An arginine followed by a proline, on a helix just past a glycine-rich loop, marked the binding site on this target, an acylphosphatase from Streptomyces. Every structure here was predicted and every binding outcome inferred from those predictions, with nothing measured.

Target sequence: MTVRRFHVEGTVQGGGFRPFVHRTAAELGLDGWVANVDGHVEGEVAGPEDAARSFAARLRGDAPPLARVRRVRLTDGTASPAPGFEVRPSTLAGR

Starting minibinder, 85 residues: MDEEIVRRMRLRIEDYVNFLESSNMDPDELEEEYNDALNTLRRVLELYLERNGSPYDREVEDEIFAEARRRFRRVIERKRRRRRR

The binder's first helix laid Phe19 against target Arg18, Pro19 and Val87, and the following loop ran beside the target strand carrying Val87. Its second helix reached from target Ser90 past Arg18 to Pro65 and Leu66. Each variant was made from the best design so far, the reference, and compared with it. Residues below are the binder's unless assigned to the target.

Following p.Arg12Gln, the target was predicted to be bound better than by the starting design, making this variant the reference. Both side chains only grazed target Pro64 and Pro65 from the first helix, so the contacts did not explain the gain.

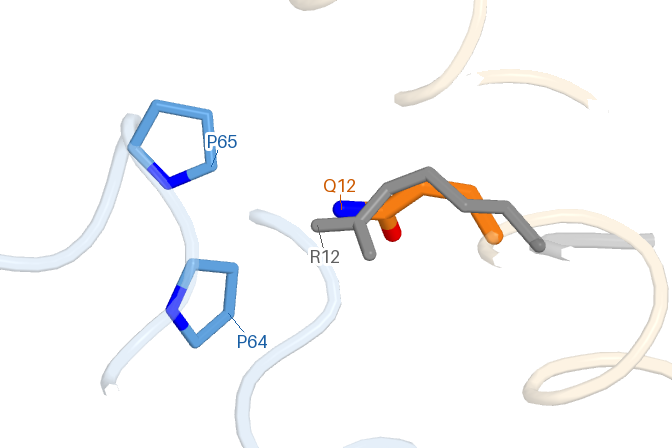
The p.Arg12Gln change, with the old side chain gray, the new one orange, and target Pro64 and Pro65 blue. Here and below, any dashes link polar atoms that lie close in one sampled model; the text counts only contacts that most of the models share.

The p.Tyr16Gln variant brought no appreciable gain or loss in predicted binding, and the reference stood. On the first helix, tyrosine had rested on target Gly16 and Pro19 and hydrogen-bonded to the glycine's backbone. Glutamine scarcely reached either, suggesting that those contacts were dispensable.

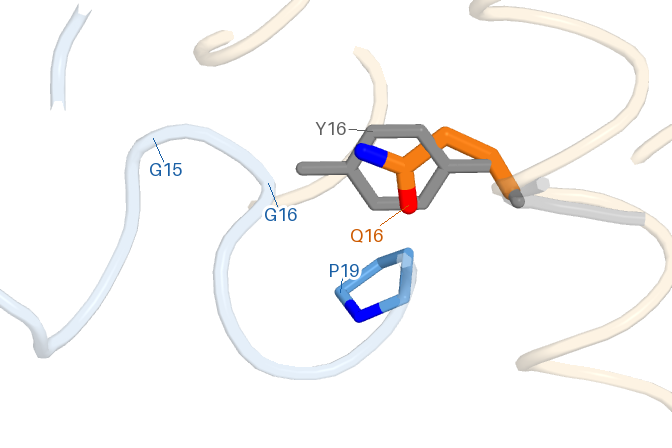
The p.Tyr16Gln change beside target Gly15, Gly16 and Pro19.

The modelled interface of p.Ser22Ala + p.Leu47Tyr was better than the reference's, and both changes were carried forward. Ala22, ending the first helix, gave up serine's hydrogen bond to target His22 but still lay against that ring and kept its backbone bond to target Val87. On the second helix, Tyr47 met target Pro65 as leucine had. Aromatic rings stack well on proline, though neither change was tested alone.

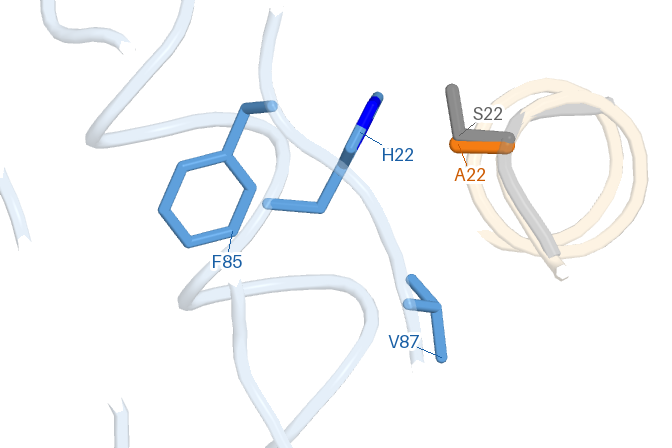
The p.Ser22Ala change beside target His22, Phe85 and Val87.

Relative to the reference, p.Asn24Gly + p.Thr40Leu + p.Val44Tyr + p.Tyr48Phe was expected to be severely detrimental to binding. Gly24, in the loop, lost asparagine's hydrogen bond to target Glu86, Phe48 left target Pro65, and Leu40 stayed on target Gly15. Tyr44 gained hydrogen bonds to the backbone of target Gly15 and Leu66, yet Tyr16 came away from target Gly16. The added bulk may have displaced its neighbours.

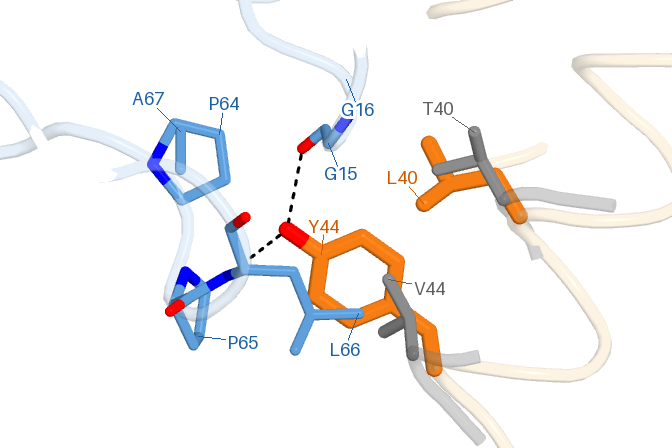
The p.Thr40Leu + p.Val44Tyr changes near target Gly15, Pro65 and Leu66.

Against the reference, p.Ala22Thr + p.Glu29Arg + p.Arg43Leu + p.Tyr47Asn was predicted to leave a far poorer binder. The original residues had touched target His22, Pro89, Leu66 and Pro65, respectively, spanning the site. The variant could not be placed reliably, so no single change could be blamed.

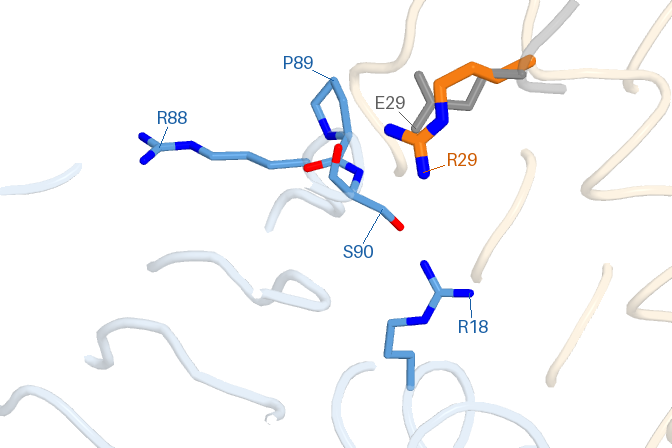
The p.Glu29Arg change, overlaid on the earlier pose, near target Arg18, Pro89 and Ser90.

Following p.Phe19Gln + p.Ala22Met, predicted binding fell far below the reference's, again without a trustworthy placement. Glutamine removed the ring covering target Arg18, Pro19 and Val87, while methionine needed more room beside target His22. Either could have been responsible.

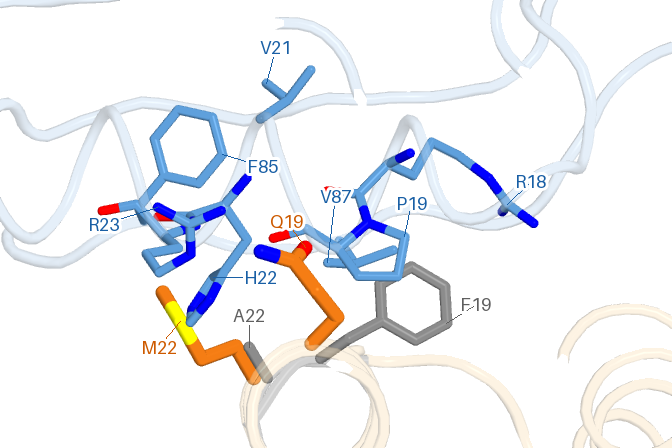
The p.Phe19Gln + p.Ala22Met changes, overlaid on the earlier pose, near target Arg18, Pro19, His22 and Val87.

The p.Tyr16Pro variant was dropped, with much worse computed binding. Proline lost target Gly16 and only brushed target Pro19, although contacts appeared elsewhere, including Ser23 on target Val87. Since glutamine had shed the same contacts harmlessly, the likelier cause was strain in the first helix, proline having no amide hydrogen to donate.

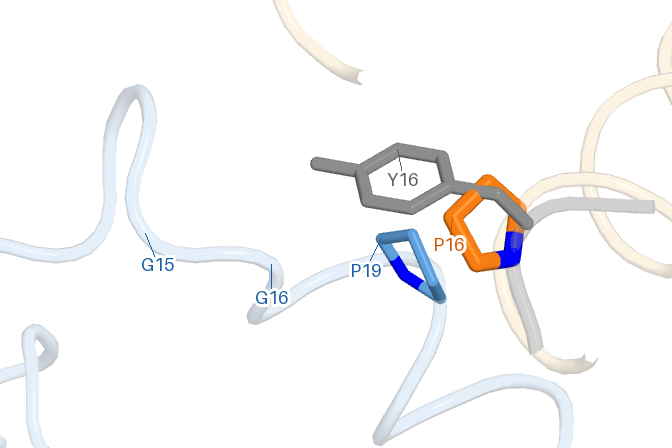
The p.Tyr16Pro change beside target Gly15, Gly16 and Pro19.

The modelled interface of p.Leu11Gln was about equal to that of the reference, which stayed. Leucine had made no lasting target contact from the first helix, and glutamine merely skimmed target Arg23, consistent with a peripheral position.

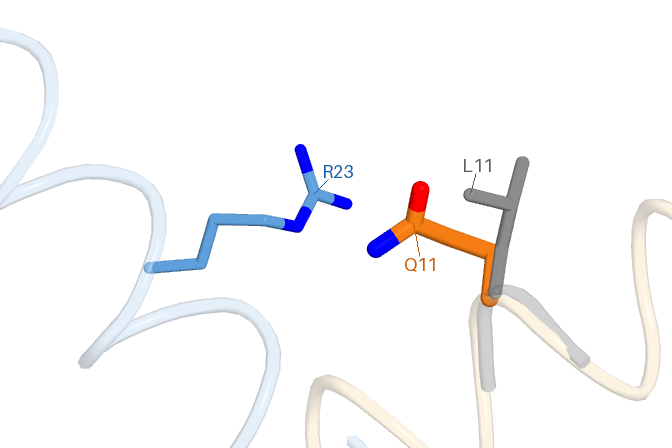
The p.Leu11Gln change beside target Arg23.

Relative to the reference, p.Glu33Leu was expected to be highly detrimental to binding. Glu33 had formed a salt bridge from the second helix to target Arg18. Leucine hardly touched the arginine, presumably leaving its charge uncompensated.

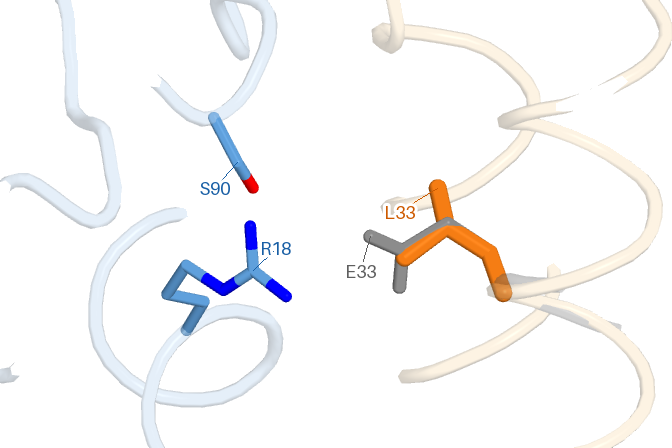
The p.Glu33Leu change beside target Arg18 and Ser90.

Against the reference, p.Leu20Phe + p.Val44Thr + p.Glu46Asp + p.Asn52Asp was predicted to give a better binder, and all four changes were kept. Val44 had leaned on target Leu66, whereas threonine only grazed that residue and target Pro65. The other three positions made no stable target contact before or after. Elsewhere, Asp15 settled onto target Pro19 and Glu29 gained a hydrogen bond to target Ser90, so the benefit may have come indirectly, through a reseating of the helices.

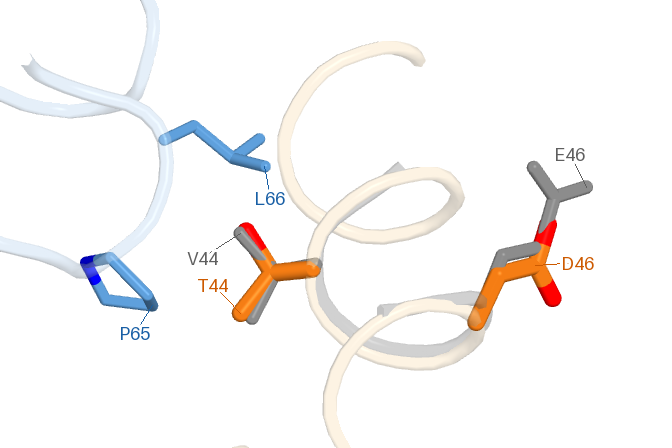
The p.Val44Thr + p.Glu46Asp changes with target Pro65 and Leu66.

Following p.Tyr16Glu + p.Tyr48Phe, the target was predicted to be bound less well than by the new reference. Glu16 kept target Pro19 but lost target Gly16, and Asp15 slipped off that proline. Phe48 still met target Pro65. Given glutamine's earlier tolerance, a second negative charge beside Asp15 was a plausible cause, as was the missing hydroxyl at position 48.

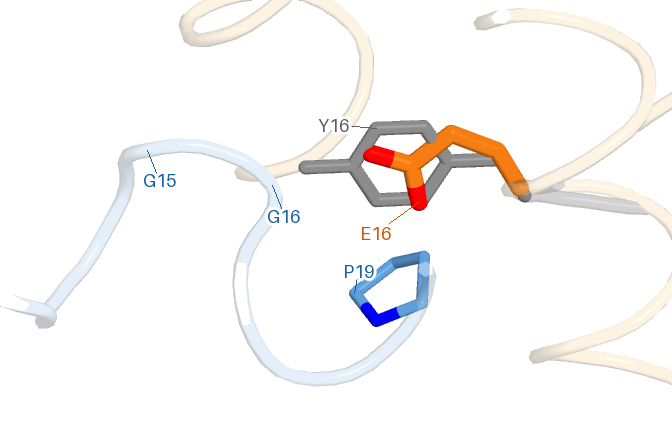
The p.Tyr16Glu change beside target Gly15, Gly16 and Pro19.

The p.Asp15Glu + p.Tyr47Ile variant was dropped, with worse computed binding. The longer acid preserved the salt bridge to target Arg23 but lost target Pro19, and Met25 left target Pro89. Ile47 touched target Leu66 as well as Pro65, yet may have fitted the proline less well than a flat ring.

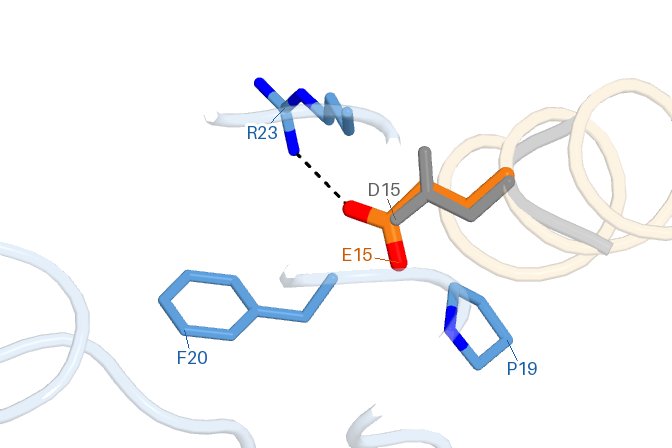
The p.Asp15Glu change beside target Pro19, Phe20 and Arg23.

The modelled interface of p.Glu29Arg + p.Arg43Asn + p.Thr44Ile + p.Tyr48Phe was worse than the reference's. Arg29 still hydrogen-bonded to target Ser90 but lost that residue's backbone and target Pro89. Asn43 largely withdrew from target Leu66 as Ile44 moved onto it, and Phe48 remained on target Pro65. Thr40 gained a hydrogen bond to target Gly14 while Tyr16 lost its own to target Gly16. The new contacts apparently did not repay the losses.

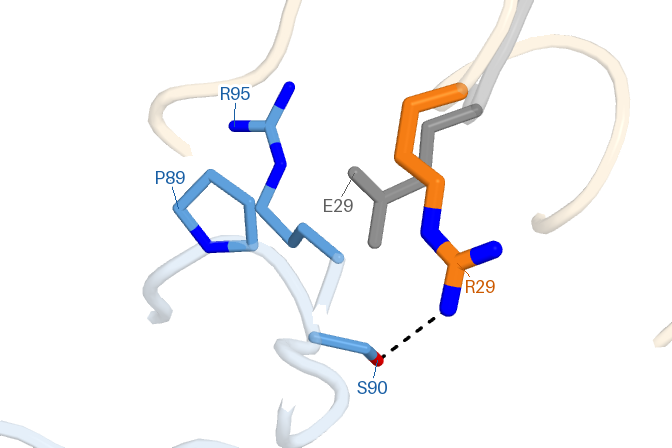
The p.Glu29Arg change beside target Pro89, Ser90 and Arg95.

Relative to the reference, p.Phe19Met + p.Glu33Asp was expected to be detrimental to binding. Methionine touched the same residues as phenylalanine, and aspartate retained the salt bridge to target Arg18, while Met25 shifted from target Pro89 to Val87. The contacts explained little, though a flexible chain and a shorter acid might have held the arginine less snugly.

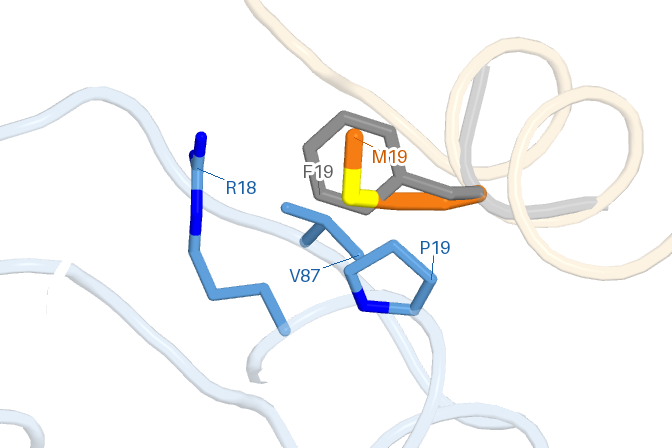
The p.Phe19Met change beside target Arg18, Pro19 and Val87.

Against the reference, p.Asp15Asn + p.Asn18Leu + p.Ala22Val + p.Glu29Ser was predicted to leave a much poorer binder. Asn15 reduced the salt bridge with target Arg23 to a hydrogen bond, branched Val22 lost the backbone bond to target Val87, and Ser29 fell short of target Pro89 and Ser90. Leu18 added packing on target His22 and Arg23, seemingly too little to offset these polar losses.

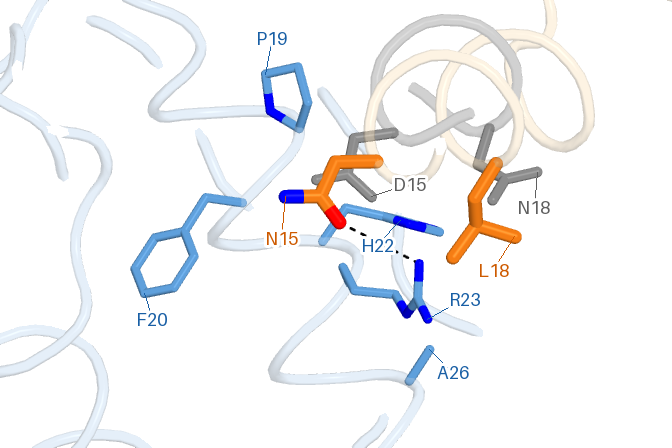
The p.Asp15Asn + p.Asn18Leu changes near target Pro19, His22 and Arg23.

Following p.Phe19Leu + p.Asp26Tyr + p.Glu29Arg + p.Tyr48Trp, predicted binding was far weaker than the reference's. Leu19 and Trp48 kept their predecessors' partners, and loop position 26 stayed clear of the target. Arg29 lost the hydrogen bonds to target Ser90. Perhaps more importantly, Ala22 and Asn24 both lost their backbone pairing with target Val87, and Asn24 released target Glu86.

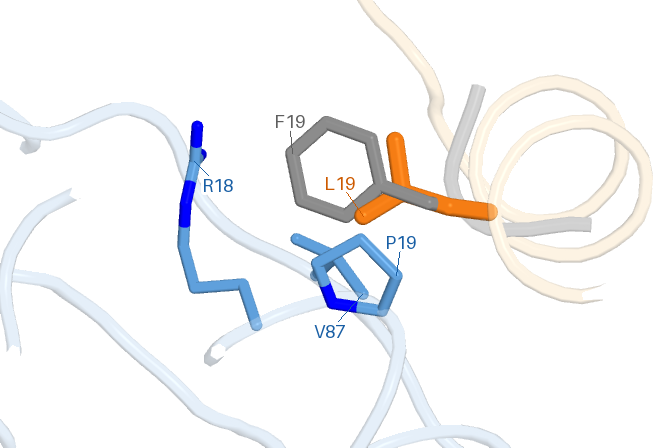
The p.Phe19Leu change beside target Arg18, Pro19 and Val87.

The p.Glu33Ile variant was dropped, with poorer computed binding. Like leucine, isoleucine replaced the salt bridge to target Arg18 with a glancing contact, and Glu29 also left target Pro89. This again pointed to a need for negative charge.

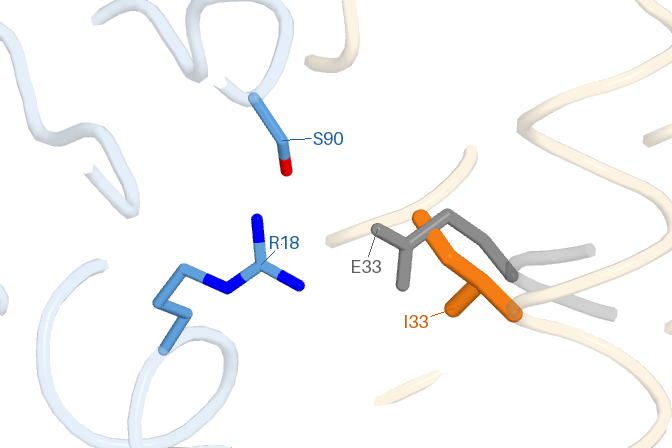
The p.Glu33Ile change beside target Arg18 and Ser90.

The modelled interface of p.Ala22Glu + p.Ser23Arg was far worse than the reference's. Glu22 still lay on target His22, and Arg23 made fuller contact with target Val87 than serine had, but brought positive charge close to target Arg18. Both backbone bonds to target Val87 disappeared, along with Asn24's bond to target Glu86. Repulsion, crowding or both may have lifted the loop away.

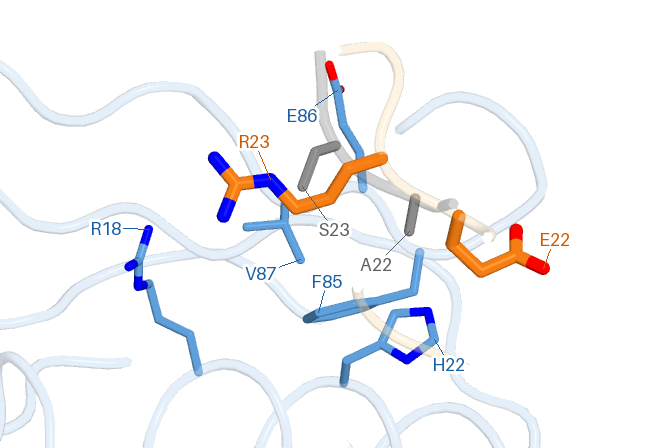
The p.Ala22Glu + p.Ser23Arg changes near target Arg18, His22, Glu86 and Val87.

The best design overall carried p.Arg12Gln + p.Leu20Phe + p.Ser22Ala + p.Val44Thr + p.Glu46Asp + p.Leu47Tyr + p.Asn52Asp. It was predicted to bind far better than the start, through a confidently modelled interface.

Final sequence: MDEEIVRRMRLQIEDYVNFFEASNMDPDELEEEYNDALNTLRRTLDYYLERDGSPYDREVEDEIFAEARRRFRRVIERKRRRRRR

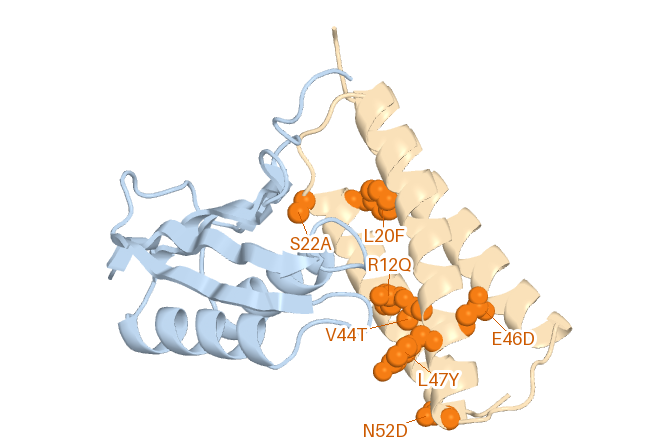
The final complex, with the target pale blue, the binder pale orange, and side chains differing from the start as orange spheres.

The predictions favored acids facing the target's arginines, most clearly Glu33 against target Arg18 and, on evidence from combined changes, Asp15 against target Arg23. With the same caveat, they favored Phe19 over target Arg18, Pro19 and Val87, tyrosines at 47 and 48 on target Pro65, and Glu29 at target Ser90. They also favored a small residue at 22 which, with Asn24, paired its backbone with target Val87. Position 16 accepted tyrosine or glutamine. The things to avoid were proline at 16, hydrophobic replacements for Glu33 and, less certainly, bulk at 22 or positive charge at 23 or 29.